The target was the HicB-like antitoxin of toxin-antitoxin system domain-containing protein, from bacteria.

Target sequence: MKRPERYAYPAVFTTDGSGWEVVFPDLENCFTAAESLEEAILEAEGVLEDCLYFREVQKDLIPPPTPLGRLAAPEGGLVQLVVADMPPVRRAWSRKAVKKTLTIPAWMEEELKKRDDVNVSAILQEALQQKLNLRAPVL

Starting antibody Fv, with each chain numbered sequentially: VH: QITLKESGPTLVKPTQTLTLTCTFSGFSLFLDLRLVSWIRQPPGKALEWLASITPLGYKFNNPSLKSRLTVTKDTSKNQVVLTMTNMDPVDTATYYCARAEKRRYQEFVFDVWGQGTLVTVSS VL: DIQMTQSPSSLSTSVGDRVTITCRASQGISILLAWYQQKPGKAPKLLIYAADNLESGVASRFSGSGSGTDFTFTISSLQPEDVATYFCQQYYSYPLTFGQGTKLEIK

The two are predicted to dock like this:
């Protein structure tokens, strides 16, 4: 109930020259990897959102962030703050289905009636995700 | 296209060290967050997660086995190696390597499995 | 460690019947539960993740539900090829842990 709208946590970015790993020192099991630094920065935003949302749902303790100045950048790497804006994340993880009334051509309905292995709602969701460039909100 | 395959000895004597190799192809460890993991299954029993390793070699070990396990990677060969010391007959199991792929929650499901290799520990 | 307890340990029923398997976590795991199918001599196959999300290529007769500590796996109409052992797995925290399994047979 006292959920901040935004969080900021430091992340440690490490590389061996072949790719990047990101770790959040304050959040257990909060890490990601990418082939480039740009991708790693974007992935860090997503992973922070997920890790925080998860702790919120389970009402787990969310540790306070370590001040950035107390962290040393690894050789070849960097440390920076990552921000999570939580209202959109919480909405995206909502599992409440919303009814949409749609029409399809009568010949499609007749073909659907011949089968019992077609989930129209799932197909619609997949098509919308593709058209809107969305990731599936569930794992 | 995506494959993982376990290789190593199928018979080990008690107290010996087991070394298993997982050879993988068809995916990058750095695309999203993908971990190579070791999971075993004693005959007729539940699966037991042993260890996972990240792209740069960060390791997660089952605490109950931590002192006995080492997981390393050889990026040039697309291999992940499990070493388990002081083998005992209770360690007889099918050993699987599997890919753990992040699904949105920063937690991992095992979406691709190797065929497994049975390791028997007996005199 | 989070213990995963499945019920029943074995189940024998008829083709076409509805099958229900439950999984209980010893503490809250939100929706971070997966279901696997394992046929004899084969590696496990992922069926469901995030409690109720069907993995790509998996038949629609399989479904899951639940959150927190209590989870249900359902086969809406049992088929002969569904004879297998089914496992739940939590991926909320380390160590990752599996249920003991439910062996499903056809009468």

All the structures and binding outcomes here are computational predictions, and none was measured.

## Design 1: heavy R104

Let's begin in CDR-H3, with R to G at heavy position 104. This mutation was expected to hurt binding. The arginine had only grazed target D50, R135, A136 and P137, and the glycine variant could not be placed reliably on the target. Glycine may have loosened the loop or removed a useful charge near target D50, but that remained a guess. The arginine stayed.

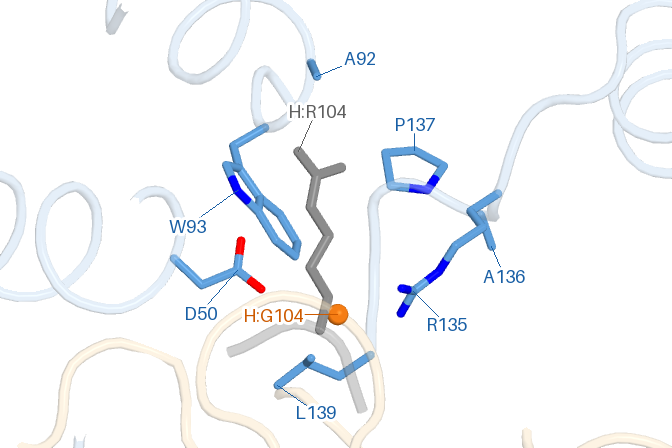
R to G at heavy position 104, overlaid on the earlier pose near target D50, R135, A136 and P137, with the old side chain gray, the new residue orange and the target blue. Only one of the repeated predictions is pictured each time, with dashes for its possible hydrogen bonds; the discussion ignores those that don't recur across predictions.

## Design 2: heavy F60

Next came F to L at heavy position 60, in CDR-H2, which was expected to make little difference. Both side chains rested against target F31, so a smaller hydrophobic group apparently sufficed in this setting. Elsewhere, heavy K102 gained a hydrogen bond to target T32, while heavy Y105 lost contact with target F54. The starting design remained the best so far.

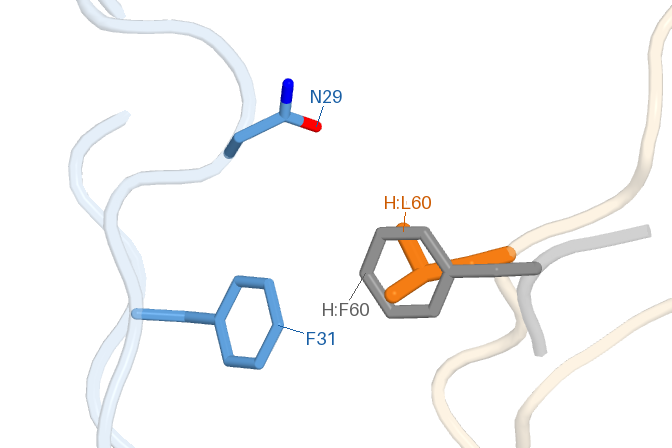
F to L at heavy position 60, beside target N29 and F31.

## Design 3: heavy L33

In CDR-H1, L to F at heavy position 33 was expected neither to help nor to hurt. Leucine had lain along target F31, T32 and A33, whereas phenylalanine sat further along that strand, on A33 and A34. Heavy K102 again picked up a hydrogen bond to target T32. It looked like an even trade, and the mutation was set aside.

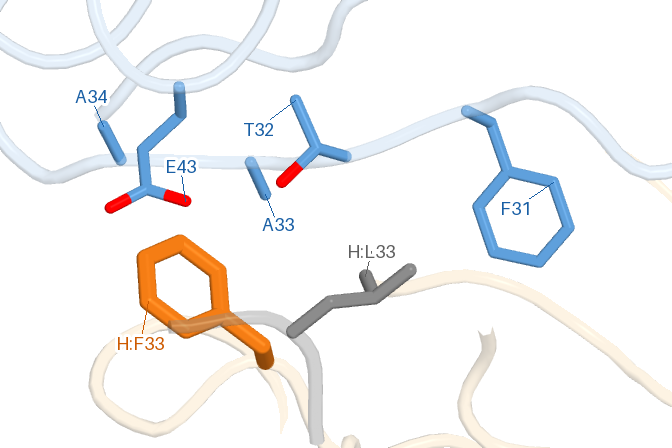
L to F at heavy position 33, with target F31, T32, A33 and A34.

## Design 4: light S30

Now to CDR-L1, where S to Y at light position 30 was expected to help a great deal. Serine had touched target F54 and Q58. Tyrosine kept those contacts, extended to target Y53, V57 and W93, and made a backbone hydrogen bond to Q58.

Why might that matter? This helical patch was rich in aromatic side chains, and a broad ring can cover nonpolar surface that serine cannot reach. That probably outweighed heavy Y105 losing target W93 and heavy Q106 losing target C51. This became the best design so far.

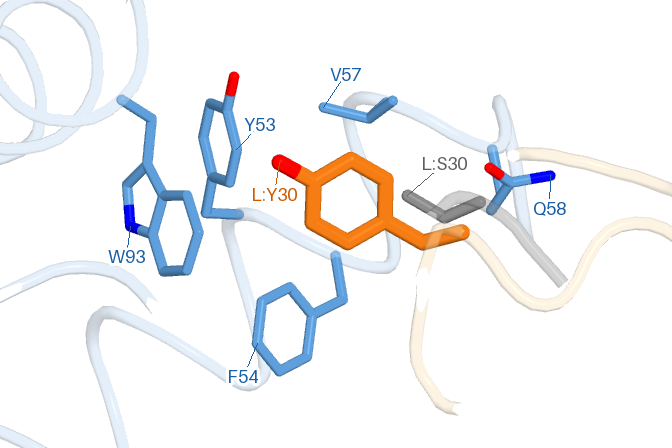
S to Y at light position 30, with target Y53, F54, V57, Q58 and W93.

## Design 5: light Y94

Against that new baseline, Y to G at light position 94, in CDR-L3, was expected to hurt. The ring had leaned on target loop residues E28 and N29, which glycine scarcely reached. Light Y92 also lost its backbone hydrogen bond to target N29. New contacts from heavy R104 to target W93 and from heavy Q106 to target N29 apparently could not compensate, so the tyrosine was retained.

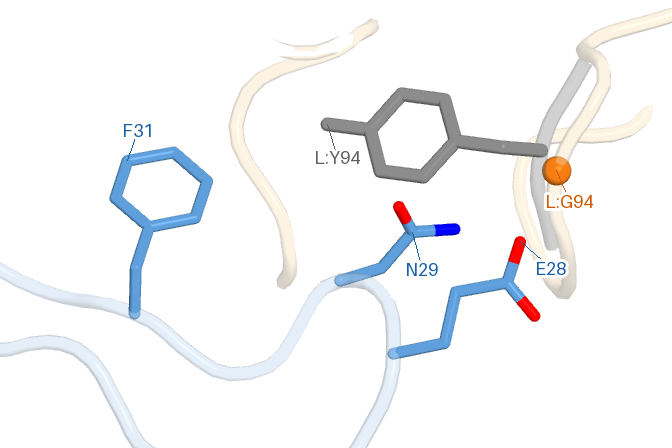
Y to G at light position 94, near target E28, N29 and F31.

## Design 6: heavy L31

Back in CDR-H1, the mutation was L to F at heavy position 31. It was expected to hurt and was dropped. Either residue touched target E35. Further away, heavy Y105 gained contacts with target E43, G46 and V47, while light Y92 lost its backbone hydrogen bond to target N29. These mixed changes offered no clear explanation.

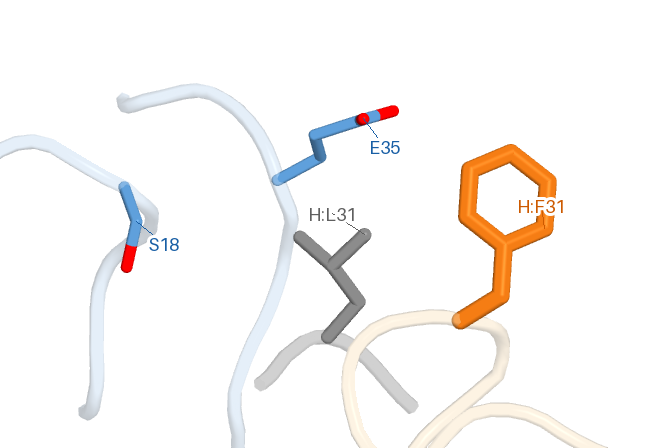
L to F at heavy position 31, alongside target S18 and E35.

## Design 7: heavy P55

Changing P to R at heavy position 55, in CDR-H2, was expected to help. Proline had only brushed target E21. Arginine formed a salt bridge with target D16, a hydrogen bond to S18 and a backbone hydrogen bond to E21. Heavy Y58 also settled against target T14 and E21, though heavy F30 left target S18.

A positive charge plausibly suited this acidic stretch, and replacing proline also frees a backbone amide for hydrogen bonding. The arginine was carried forward with light Y30.

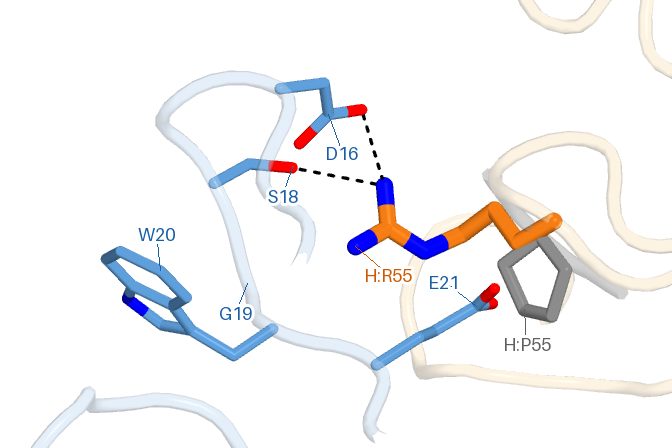
P to R at heavy position 55, with target D16, S18 and E21.

## Design 8: light I29

What about I to Q at light position 29, in CDR-L1? This was expected to hurt badly, and it was not kept. Isoleucine had hardly met target Q58, and glutamine actually gained a backbone hydrogen bond to it. Yet heavy R55, L56 and Y58 lost contacts with target S18, W20 and T14, respectively. A hydrophobic residue here often anchors the loop from inside, so a polar one may have unsettled the way the antibody sat.

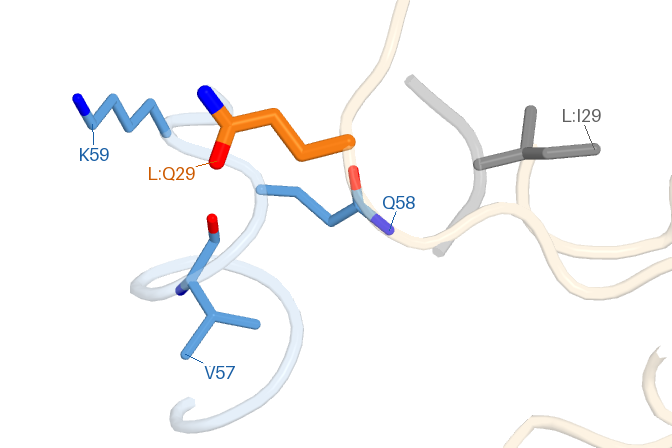
I to Q at light position 29, with the earlier binder overlaid on the new pose near target V57, Q58 and K59.

## Design 9: heavy F108

In CDR-H3, F to N at heavy position 108 was expected to help. By this stage the phenylalanine made only glancing contact with target N29, whereas asparagine hydrogen-bonded to it. A small amide was probably the better partner for that polar loop residue.

Other contacts moved too, so the new bond may not have been the whole story. Heavy F30 gained target S18, G19 and W20, heavy L33 lost target A33, and heavy R55 gave up its links to target D16 and S18. With this mutation added, we had a new best design so far.

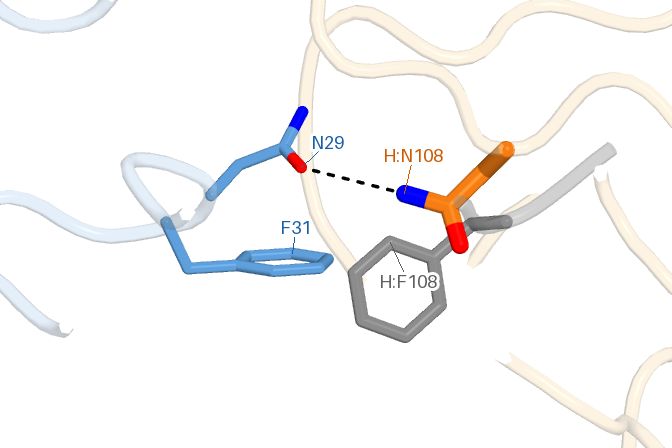
F to N at heavy position 108, beside target N29 and F31.

## Design 10: heavy Y58

No real change was expected from Y to F at heavy position 58, in CDR-H2. Both rings lay against target V23, which suggested that the hydroxyl contributed little. Light I31 lost contact with target W93 at no evident cost, and the tyrosine stayed.

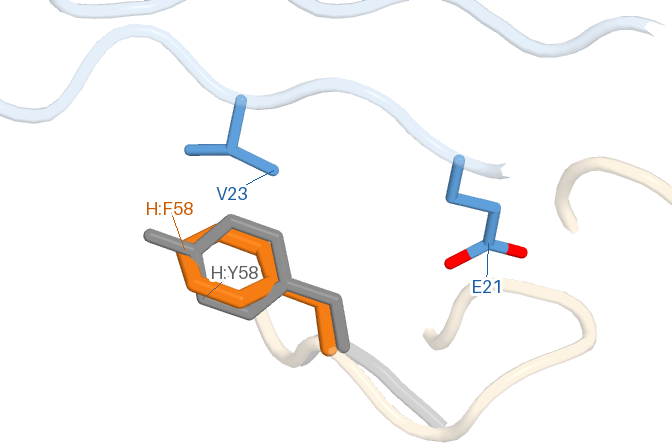
Y to F at heavy position 58, near target E21 and V23.

## Design 11: light Y92

Then came Y to G at light position 92, in CDR-L3, a mutation expected to hurt severely. Tyrosine had pressed against target F54 and Q58, hydrogen-bonded to D60 and made a backbone hydrogen bond to N29. Glycine kept just a faint touch on F54.

Light I31 also lost target W93 and light Y91 lost its backbone bond to target N29, although heavy T54 gained target F31. The tyrosine seemed to tie the target's helix and nearby loops to the light chain, and it was retained.

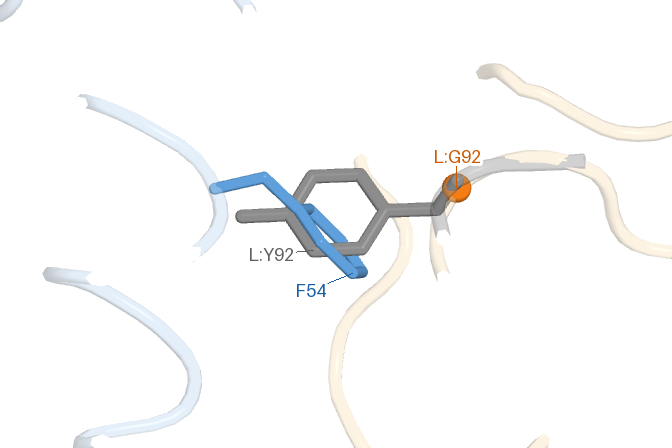
Y to G at light position 92, with the earlier binder overlaid on the new pose beside target F54.

## Design 12: heavy F60

F to L at heavy position 60 returned, now on the updated best design so far. This time it was expected to hurt. Leucine still met target F31, as did heavy Y58, and heavy R55 regained target D16 and S18. However, heavy F30 lost target G19 and W20, and heavy L31 lost target A33. The cost of this mutation apparently depended on the surrounding loops, and phenylalanine stayed.

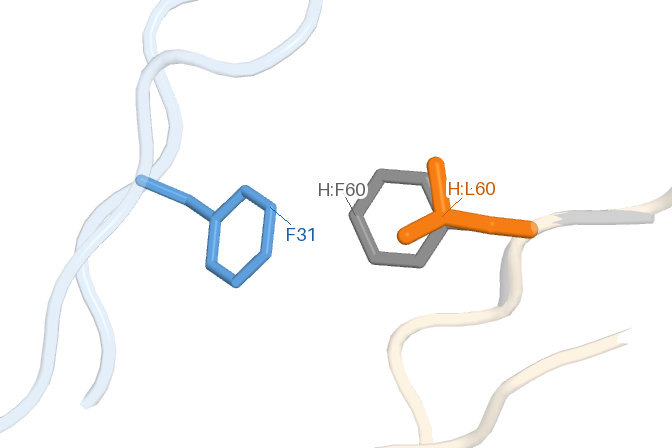
F to L at heavy position 60, next to target F31.

## Design 13: light I29

With I to V at light position 29, binding was expected to stay about the same. Each residue only skimmed target Q58. Compare that with glutamine: valine preserved a branched, nonpolar side chain, which fitted the idea that this position supported the loop. The isoleucine was left in place.

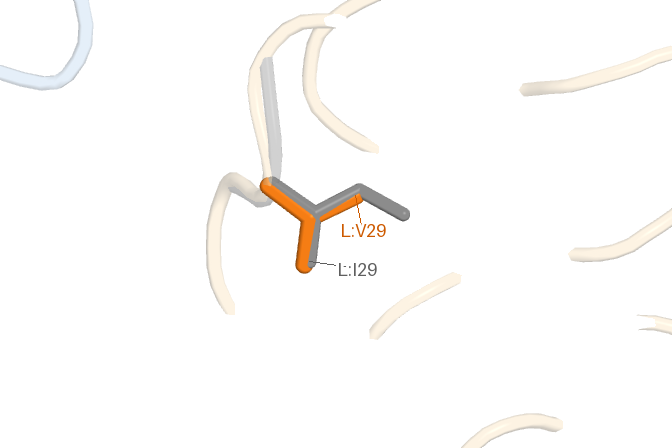
I to V at light position 29, with no target residue close enough to draw.

## Design 14: heavy L56

Turning to CDR-H2, L to H at heavy position 56 was expected to hurt. Leucine had nestled against target T14, T15, D16 and E21, with a backbone hydrogen bond to E21. Histidine bonded to the backbone of D16 but lost T14 and the E21 bond.

Heavy R34 and T54 gained contacts with target F31, while heavy F30 came away from target S18, G19 and W20. A flat, polar ring probably fitted less well, and the mutation was discarded.

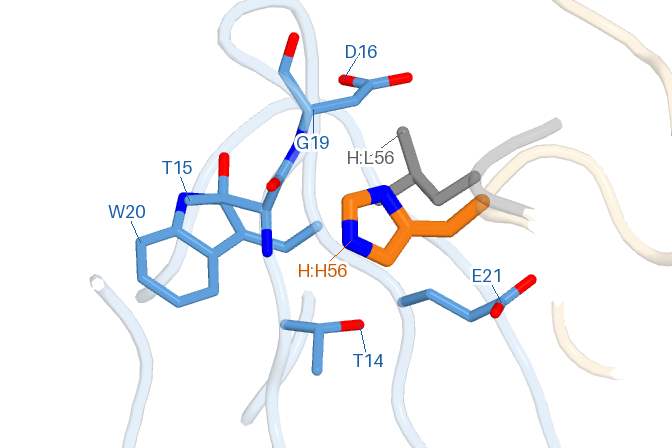
L to H at heavy position 56, with target T14, T15, D16 and E21.

## Design 15: heavy L56

The mutation L to Y at heavy position 56 was also expected to hurt. The pose shifted, and tyrosine lay over target D16, G19, W20, E21 and A33, without T14, T15 or the backbone bond to E21. Heavy T54, K102 and Q106 found new contacts, but heavy F30 again lost target S18, G19 and W20. Both rings may have disrupted an arrangement that leucine allowed, so leucine remained.

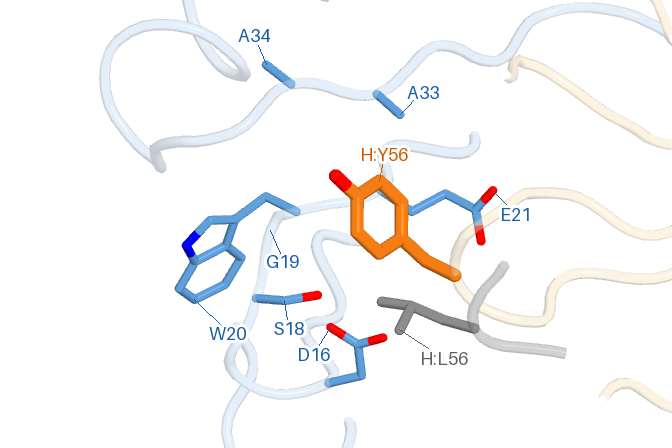
L to Y at heavy position 56, with target D16, G19, W20, E21 and A33.

## Design 16: heavy L29

In CDR-H1, L to Y at heavy position 29 was expected to be roughly neutral. Neither side chain did more than graze target E35, so the larger ring seemed to have little to engage. Light Y49 gained contact and a hydrogen bond with target L139, at the chain's end, without evident benefit. The mutation was not adopted.

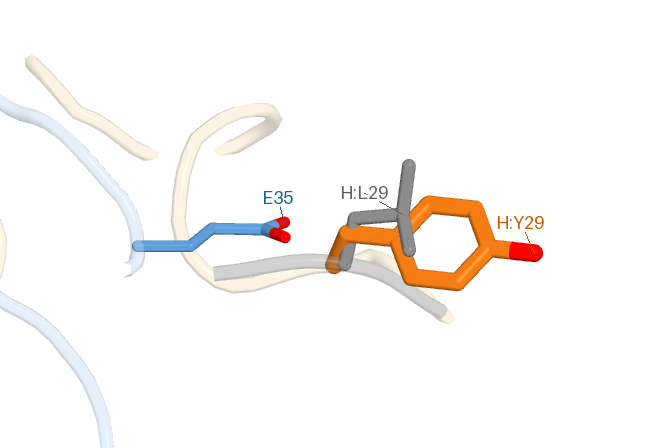
L to Y at heavy position 29, near target E35.

## Design 17: light N53

Over in CDR-L2, N to V at light position 53 was expected to have little effect. Asparagine had just reached target V138, valine had no consistent partner, and light I31 lost target W93. The position looked peripheral, and asparagine stayed.

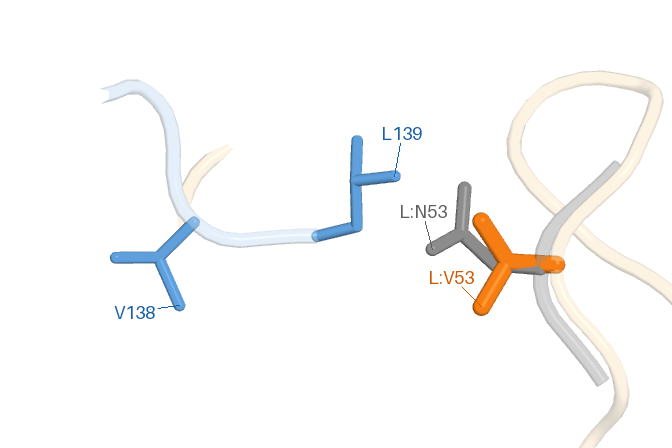
N to V at light position 53, near target V138 and L139.

## What the predictions favored

The best design overall was design 9, expected to bind far better than the start. It combined S to Y at light position 30, P to R at heavy position 55 and F to N at heavy position 108.

Final sequence: VH: QITLKESGPTLVKPTQTLTLTCTFSGFSLFLDLRLVSWIRQPPGKALEWLASITRLGYKFNNPSLKSRLTVTKDTSKNQVVLTMTNMDPVDTATYYCARAEKRRYQENVFDVWGQGTLVTVSS VL: DIQMTQSPSSLSTSVGDRVTITCRASQGIYILLAWYQQKPGKAPKLLIYAADNLESGVASRFSGSGSGTDFTFTISSLQPEDVATYFCQQYYSYPLTFGQGTKLEIK

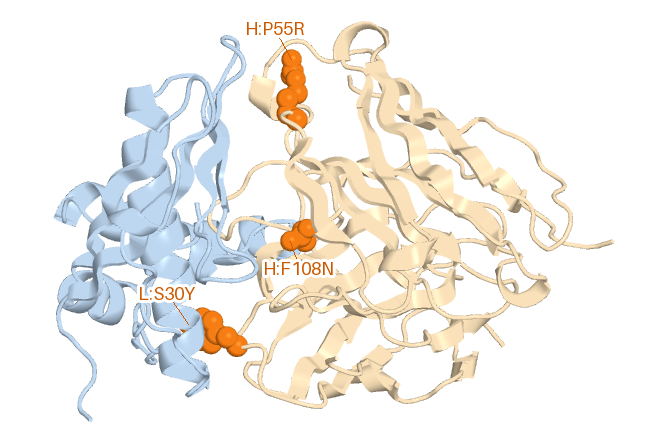
The final complex, with the target pale blue, the binder pale orange and side chains that differ from the start as orange spheres.

So what did this target want? On the light chain, the predictions favored tyrosines: Y30 over the helical patch around target F54, Y92 spanning target F54, Q58 and D60, and Y94 against target E28 and N29. Beside them, light position 29 suited a branched hydrophobic residue, either I or V.

On the heavy chain, they favored R55 and L56, both with backbone hydrogen bonds to target E21, a small amide at position 108 for target N29, and F60 alongside L35 against target F31. In the final model, heavy F30 covered target S18 through E21, while heavy K102 and R104 formed salt bridges with target E43 and D50, respectively.

The predictions argued against glycine at light positions 92 and 94 or heavy position 104, glutamine at light position 29, and the rings tried in place of leucine at heavy positions 31 and 56.